Scientist: The target is a BolA family transcriptional regulator from a Planctomycetota bacterium: MENQDIAKIITDAISGASCEVTDLTGTADHWGVKVVWSGFAELPLIQQHKKVMEAVRPYMTDGTNEIHAVQISTFSEND

The starting antibody Fv, numbered sequentially along each chain, is: VH: QVQLQQPGAELVQPGTSVRLSCKASGYTFTSHFMHWVKQRPGQGLEWIGEIYPGNGNTNYNEKFKTKATLTVDKSSSTAYMQLSSLTSEDSAVYYCTRTKEFGFAFDYWGQGTLVTVSA VL: DIQMTQSPASLSASVGETVTITCRASGNIDIFVAWYQQKQGKSPQLLVYNALFLADGVPSRFSGSESGTQYSLKINSLQPEDFGSYYCQHALYLPFTFGSGTKLELK

The two are predicted to dock like this:
């Protein structure tokens, strides 16, 4: 699983979002994802994170297990 | 449900090695990072390192890189930490703990093993 | 490595009081802080992750907050079971690091 694969999973699930993915360890073990989507402005932070969690969950422990661990950042606009 | 079982205590001599065990149950062992944490009496918590049982990949706190060796036995759902060249500074409670998939926090902890290094 | 400076080291309070424990990170780690409770003779238990989110089963009297590199755990209306030690943890970059702890004691 590459950075761009994870980003595509998220942007396919959240139409209009952009996503930046970082391999925090350099070993594809721990991923940081930054998701920017204007629709987040209407959601509390926990629901913003839940929306991203739902997008990646099919690829985690209860799915394909291609993504092992994720930290999520959400923003309603680019800074 | 999710349980991480550790022996309660180990009494060991200086200069020897000890292997601590952590038997996991109630979840898919190969799909969650396992971590080890040291707590000396009356002191705080120190992260030792992690292992992903699915592939055996490890990451260590540099402070413990020559002290600790992390392994797993997938067939018994058991994580191990070997501590080498034991000194009194290694006398502590050692916890195994599991990471949440999201947030990197430790959501389940073993009961801890008290290691006592005595002359 | 990120250092977590936790204060106070000890705190005395009565049942029903509200207390706040703080940690300051030595660098930018966004919201990626966890909080743990450790009762005497027991293992730590997760209370809060990502600074703000309560772990499953944690009472709503616990809450986390973040401002810049400062992180707080607030306990409203203390209960007898809340006495013990509390630790913050940096949860983004390896190595993970913990604050030095806060011992919360019955006044």

All structures and changes in binding here are predicted, not measured.

What happens with isoleucine in place of heavy Phe33 and serine in place of heavy Gly103?

Colleague: Phe33 rests against target Asp29, His30 and Ala69, while the Gly103 backbone hydrogen-bonds to target Val70 and Gln71. The variant is predicted to bind worse than the starting design, our reference. It has no reliable pose, so the cause is unclear.

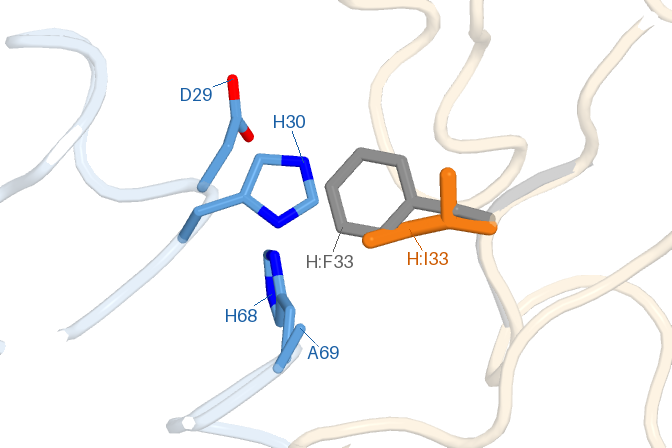
Isoleucine (orange) in place of heavy Phe33 (gray), laid onto the reference pose, with target Asp29, His30, His68 and Ala69 (blue). Dashes in these pictures mark polar contacts in a single prediction; the discussion ignores those that don't recur across predictions.

Scientist: How about tyrosine in place of both heavy Phe104 and light Ile31?

Colleague: Phe104 touches target Leu24, His30 and Ala69 through Gln71; Ile31 just grazes target Leu45 and His49. Predicted affinity decreases sharply. Either tyrosine might crowd its site, but the model is too uncertain to tell.

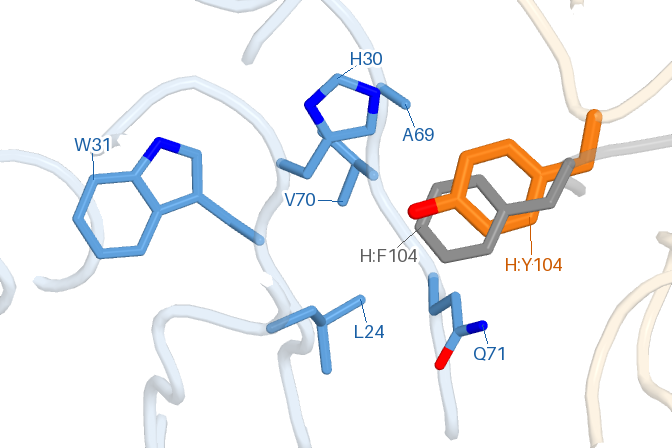
Tyrosine in place of heavy Phe104, with target Leu24, His30 and Ala69 through Gln71.

Scientist: And tyrosine in place of heavy His32?

Colleague: His32 lies against target Thr61. The mutation is predicted to be harmless but no improvement, so the reference stays. Tyrosine keeps the contact, suggesting that either ring serves.

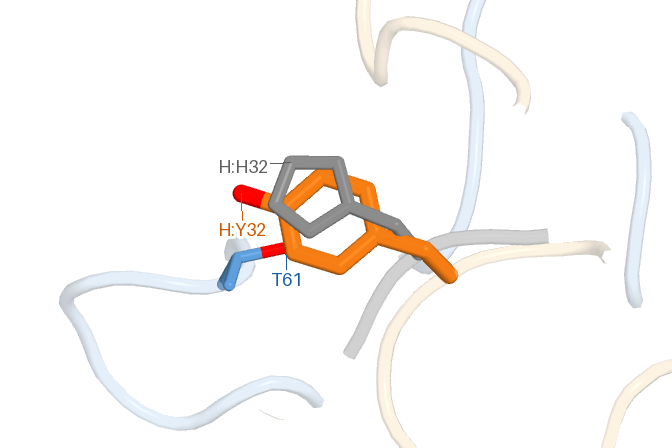
Tyrosine in place of heavy His32, with target Thr61.

Scientist: What about tyrosine in place of heavy Phe33, with glycine in place of heavy Tyr52?

Colleague: Phe33 covers the patch around target His30, and Tyr52 touches target His68 and hydrogen-bonds to Asn65. The pair is predicted to diminish binding. No dependable pose emerges, though removing the Tyr52 ring plausibly sacrifices its contacts.

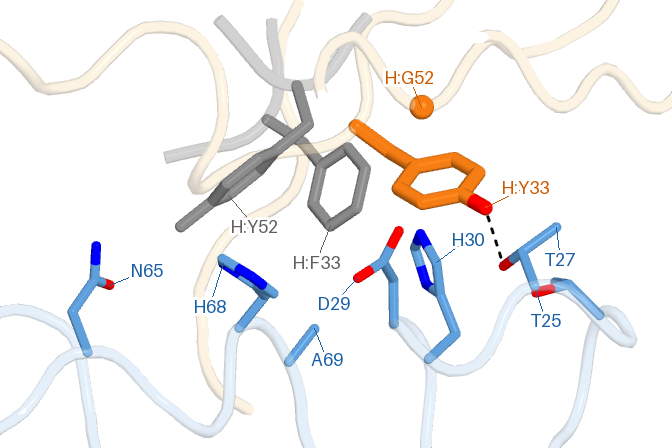
Tyrosine and glycine in place of heavy Phe33 and Tyr52, with target His30, Asn65 and His68.

Scientist: Take aspartate in place of heavy Ser31, serine in place of heavy Gly103 and tyrosine in place of light Ile31.

Colleague: Ser31 hydrogen-bonds to target Thr61 and Asn65, Gly103 to target Val70 and Gln71, and Ile31 skims target Leu45 and His49. This combination is predicted to be harmful. Without a trustworthy pose, contacts cannot say why.

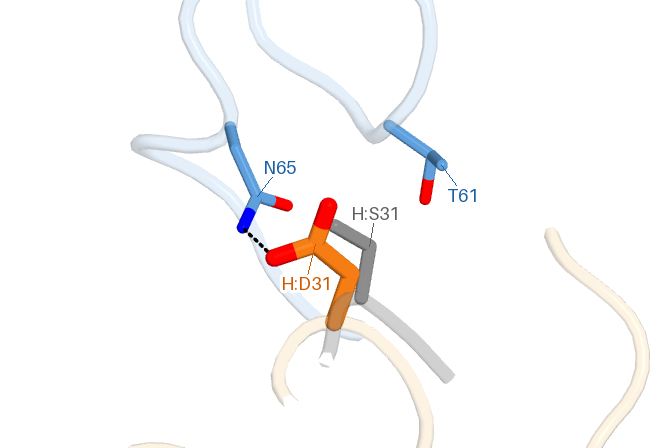
Aspartate in place of heavy Ser31, with target Thr61 and Asn65.

Scientist: In the light chain, what of leucine in place of Ile31, phenylalanine in place of Leu52 and tryptophan in place of Phe96?

Colleague: Leu52 touches target Leu45, Ile31 only brushes that helix, and Phe96 has no lasting contact. Predicted affinity is about the same, and the reference stands. The tryptophan reaches target His30 and the phenylalanine keeps Leu45, but the new leucine makes no steady contact and light Leu92 loses target Gln71. Gains and losses may cancel.

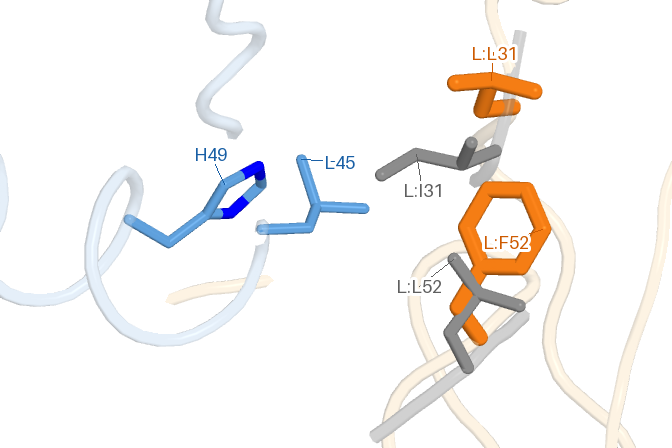
Phenylalanine and leucine in place of light Leu52 and Ile31, with target Leu45 and His49.

Scientist: What does valine in place of heavy Glu101 do?

Colleague: Glu101 touches target Met60, hydrogen-bonds to target Thr61 and Val70, and sits near target Asp62. Predicted affinity increases, making this the reference. Valine keeps Met60 and the backbone bond to Val70, although the Thr61 bonds go and heavy Phe33 loses target Ala69. Removing a negative charge beside Asp62 probably outweighs those losses.

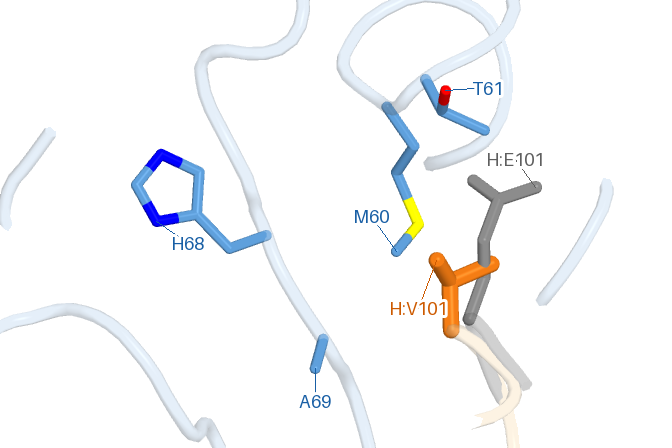
Valine in place of heavy Glu101, with target Met60, Thr61, His68 and Ala69.

Scientist: And histidine in place of heavy Asn57, with threonine in place of light Phe32?

Colleague: Asn57 hydrogen-bonds to target Asp29, and Phe32 lies along the target strand from Gln71 to Ser73. The variant is predicted to bind worse. Histidine preserves the Asp29 bond, but threonine reaches only Gln71, and light Ala91 loses its backbone bond to that residue. Poorer coverage of the strand may be responsible.

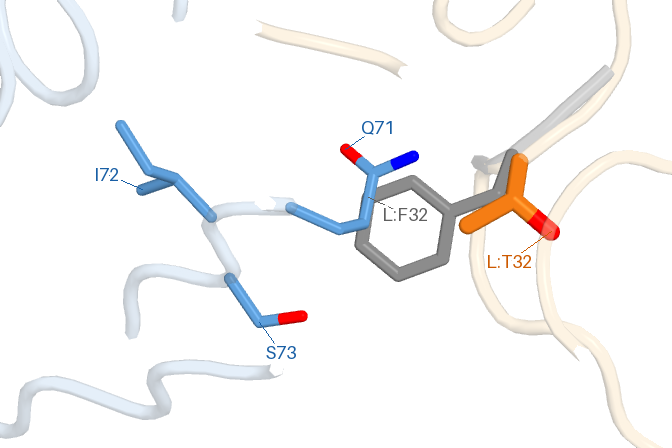
Threonine in place of light Phe32, with target Gln71, Ile72 and Ser73.

Scientist: How does glycine in place of heavy Lys100 fare?

Colleague: Lys100 has no persistent contact with the target. The mutation is predicted to be very harmful, and no reliable pose results. Perhaps the lysine supports the shape of the CDR-H3 loop, which flexible glycine would loosen.

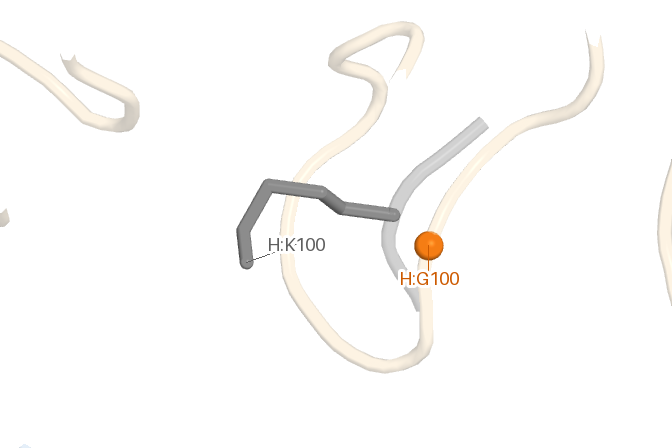
Glycine in place of heavy Lys100, with no target residue close enough to draw.

Scientist: Consider aspartate in place of heavy Gly103, phenylalanine in place of light Asp30 and histidine in place of light Phe32.

Colleague: Gly103 bonds to target Val70 and Gln71, Asp30 grazes target Ser73 and Phe75, and Phe32 covers target Gln71 through Ser73. Together the mutations are predicted to boost binding, and all three enter the reference. Aspartate keeps the Val70 backbone bond and adds hydrogen bonds to target His49 and the Ile72 backbone. The new phenylalanine meets Phe75, while histidine bonds to Gln71, Ser73 and the Ile72 backbone. Elsewhere contacts come and go, with light Asn50 losing its Gln71 bond. Better polar pairing along the strand probably helps, but no mutation can be credited alone.

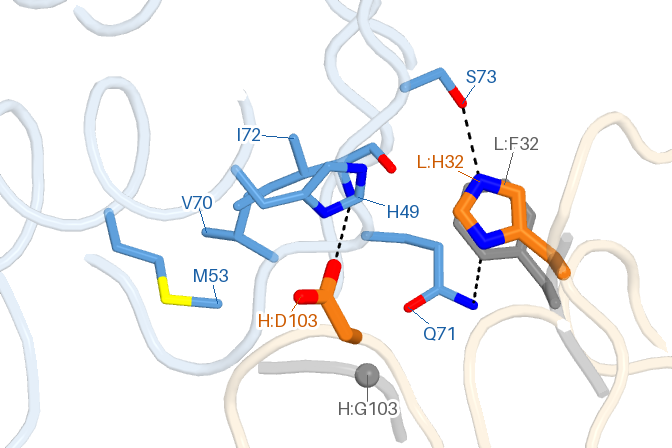
Histidine in place of light Phe32 and aspartate in place of heavy Gly103, with target His49 and Val70 through Ser73.

Scientist: What about aspartate in place of heavy Ser31 and asparagine in place of heavy Asp103?

Colleague: Ser31 bonds to target Thr61, and Asp103 to target His49, Val70 and Ile72. Predicted affinity decreases. The new aspartate merely touches Thr61, and asparagine keeps His49 and Val70 but drops Ile72. Either lost hydrogen bond could matter.

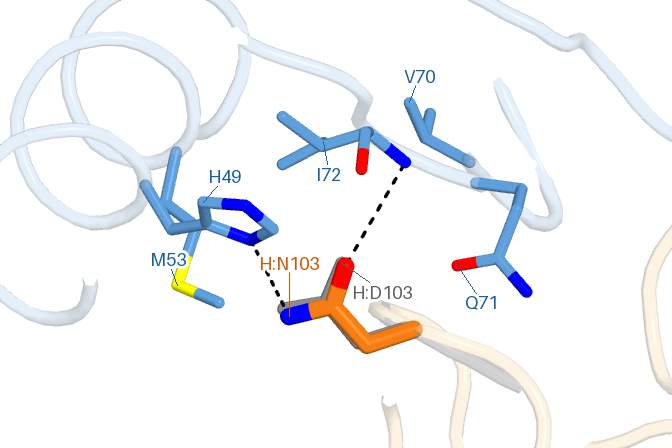
Asparagine in place of heavy Asp103, with target His49, Val70 and Ile72.

Scientist: And serine in place of heavy Asp103, with asparagine in place of light Tyr93?

Colleague: Asp103 makes those same three bonds, and Tyr93 leans on target Leu24. These mutations are predicted to diminish binding. Serine scarcely reaches target Val70 and asparagine holds no stable contact, so both sites seem to lose their grip.

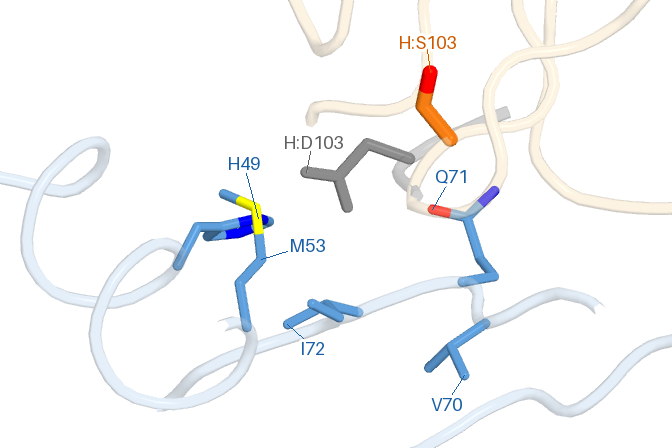
Serine in place of heavy Asp103, with target His49, Val70 and Ile72.

Scientist: What of tyrosine in place of heavy Phe33, aspartate in place of heavy Asn57 and leucine in place of light Ile31?

Colleague: Phe33 touches target Asp29, His30 and Ala69, Asn57 bonds to that Asp29, and Ile31 now rests on target Leu45. The variant is predicted to bind far worse. The new aspartate could repel Asp29, but with no credible pose that remains a guess.

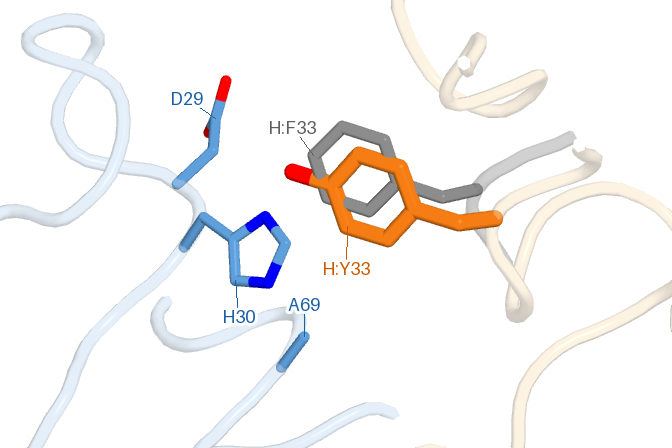
Tyrosine in place of heavy Phe33, with target Asp29, His30 and Ala69.

Scientist: How about phenylalanine in place of heavy Tyr52?

Colleague: Tyr52 sits against target His68. Removing its hydroxyl is predicted to be harmful. The ring still meets His68, and heavy Ser31 gains packing against target Thr61, so the contacts do not explain it.

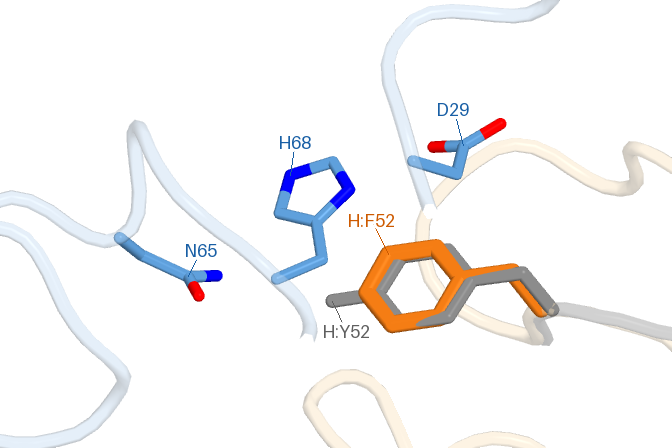
Phenylalanine in place of heavy Tyr52, with target Asp29, Asn65 and His68.

Scientist: And lysine in place of heavy Val101, with tyrosine in place of light Leu92?

Colleague: Val101 touches target Met60 and bonds to the target's Val70 backbone; Leu92 touches target Leu24 and Gln71. This variant is predicted to bind better and becomes the reference. Lysine forms a salt bridge with target Asp62 and a backbone bond to target Thr61, while tyrosine keeps Gln71 and hydrogen-bonds to target Ser73. The pose shifts, with heavy Phe102 trading target Met53 and Val56 for Arg57. Attraction to Asp62 would fit the earlier benefit of removing glutamate, though the tyrosine may contribute too.

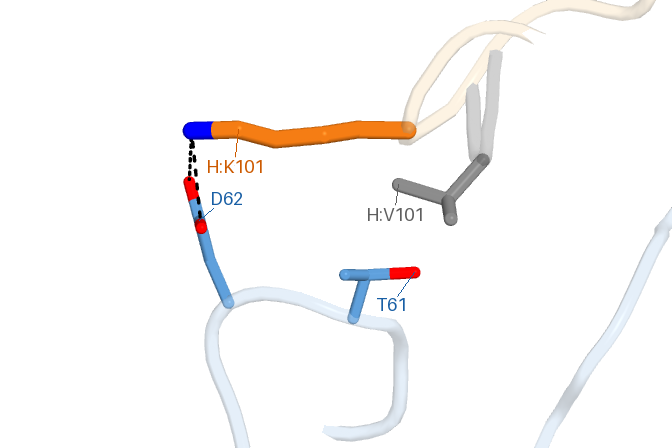
Lysine in place of heavy Val101, with the old binder laid onto the new pose beside target Thr61 and Asp62.

Scientist: What does tyrosine in place of light Ile31 do alone?

Colleague: Ile31 now nestles against target Leu45, Ile46 and His49. Predicted affinity decreases steeply. Tyrosine loses Ile46 but reaches target Phe75 and hydrogen-bonds to His49 and the target's Thr74 backbone. Meanwhile heavy Ser31 loses its bond to target Asn65, and heavy Phe102 leaves target Arg57. The larger ring may unsettle the wider interface despite its local gains.

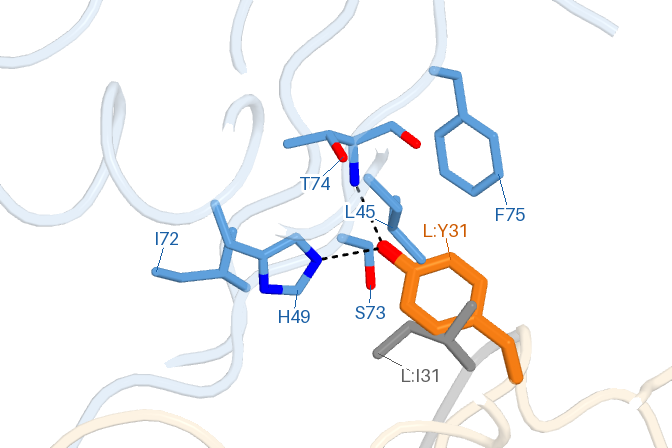
Tyrosine in place of light Ile31, with the old binder laid onto the new pose beside target Leu45, His49, Thr74 and Phe75.

Scientist: What about aspartate in place of heavy Ser31 and valine in place of heavy Lys101?

Colleague: Both backbones bond to target Thr61; Ser31 also bonds to target Asn65, and Lys101 pairs with target Asp62. The combination is predicted to diminish binding. Both new residues only touch Thr61, though the Asn65 bond survives. The salt bridge disappears, as does the bond from heavy Asp103 to target His49. A more negative binder surface probably suits the Asp62 loop poorly.

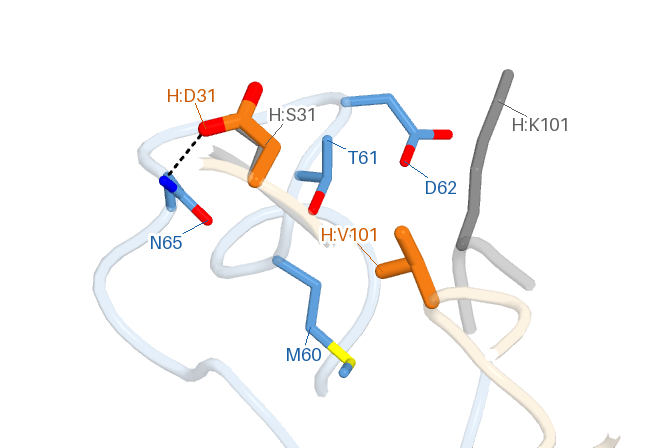
Valine and aspartate in place of heavy Lys101 and Ser31, with target Met60, Thr61, Asp62 and Asn65.

Scientist: And phenylalanine in place of heavy Lys100?

Colleague: Lys100 still lacks a steady target contact. The variant is predicted to bind much worse. Phenylalanine makes none either, yet the pose moves, and heavy Lys101 leaves target Thr61 and nears the positive target Arg57. As with glycine, this suggests that Lys100 helps position its loop.

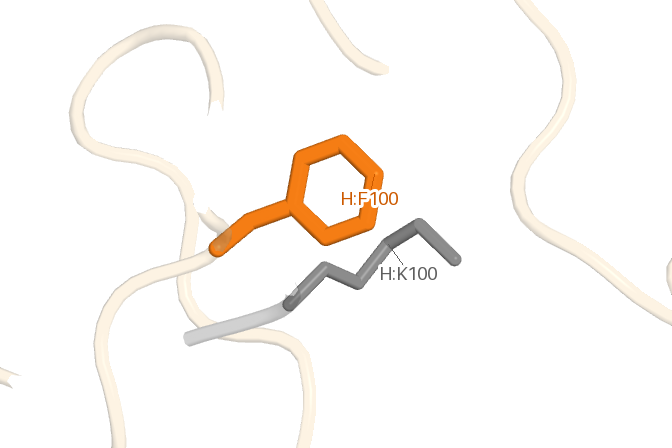
Phenylalanine in place of heavy Lys100, with no target residue close enough to draw.

Scientist: Which design is best overall?

Colleague: The reference with heavy Lys101 and Asp103 and light Phe30, His32 and Tyr92. Its modelled interface is confident, and it is predicted to bind far better than the start: VH: QVQLQQPGAELVQPGTSVRLSCKASGYTFTSHFMHWVKQRPGQGLEWIGEIYPGNGNTNYNEKFKTKATLTVDKSSSTAYMQLSSLTSEDSAVYYCTRTKKFDFAFDYWGQGTLVTVSA VL: DIQMTQSPASLSASVGETVTITCRASGNIFIHVAWYQQKQGKSPQLLVYNALFLADGVPSRFSGSESGTQYSLKINSLQPEDFGSYYCQHAYYLPFTFGSGTKLELK

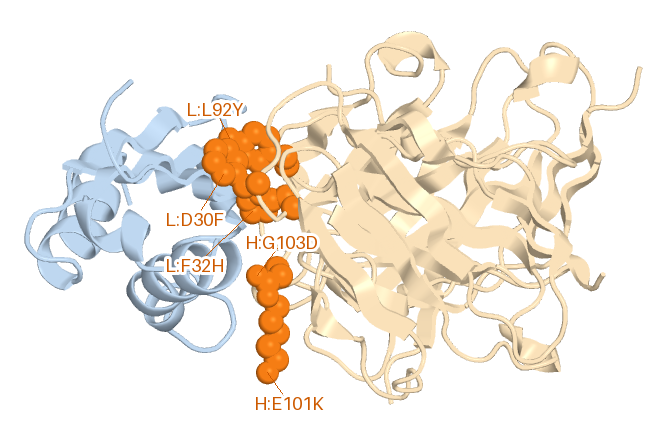
The final complex, with the target pale blue, the binder pale orange and side chains that differ from the start as orange spheres.

Scientist: So what does this target want from a binder?

Colleague: The predictions favor losing the negative charge at heavy 101, with lysine facing target Asp62 in the best design. They also favor heavy Asp103 bonding to target His49, light His32 and Tyr92 offering polar rings to the target strand from Gln71 to Ser73, and light Phe30 against target Phe75. Those residues arrive in groups, so their separate worth is uncertain.

They favor keeping heavy Lys100, heavy Tyr52 with its hydroxyl, and a compact hydrophobic side chain at light 31, where tyrosine is costly. On weaker evidence from combined mutations, they favor keeping heavy Phe33 and Phe104 against target His30 and Ala69, and avoiding serine or asparagine at heavy 103, threonine at light 32, and aspartate at heavy 31 or 57.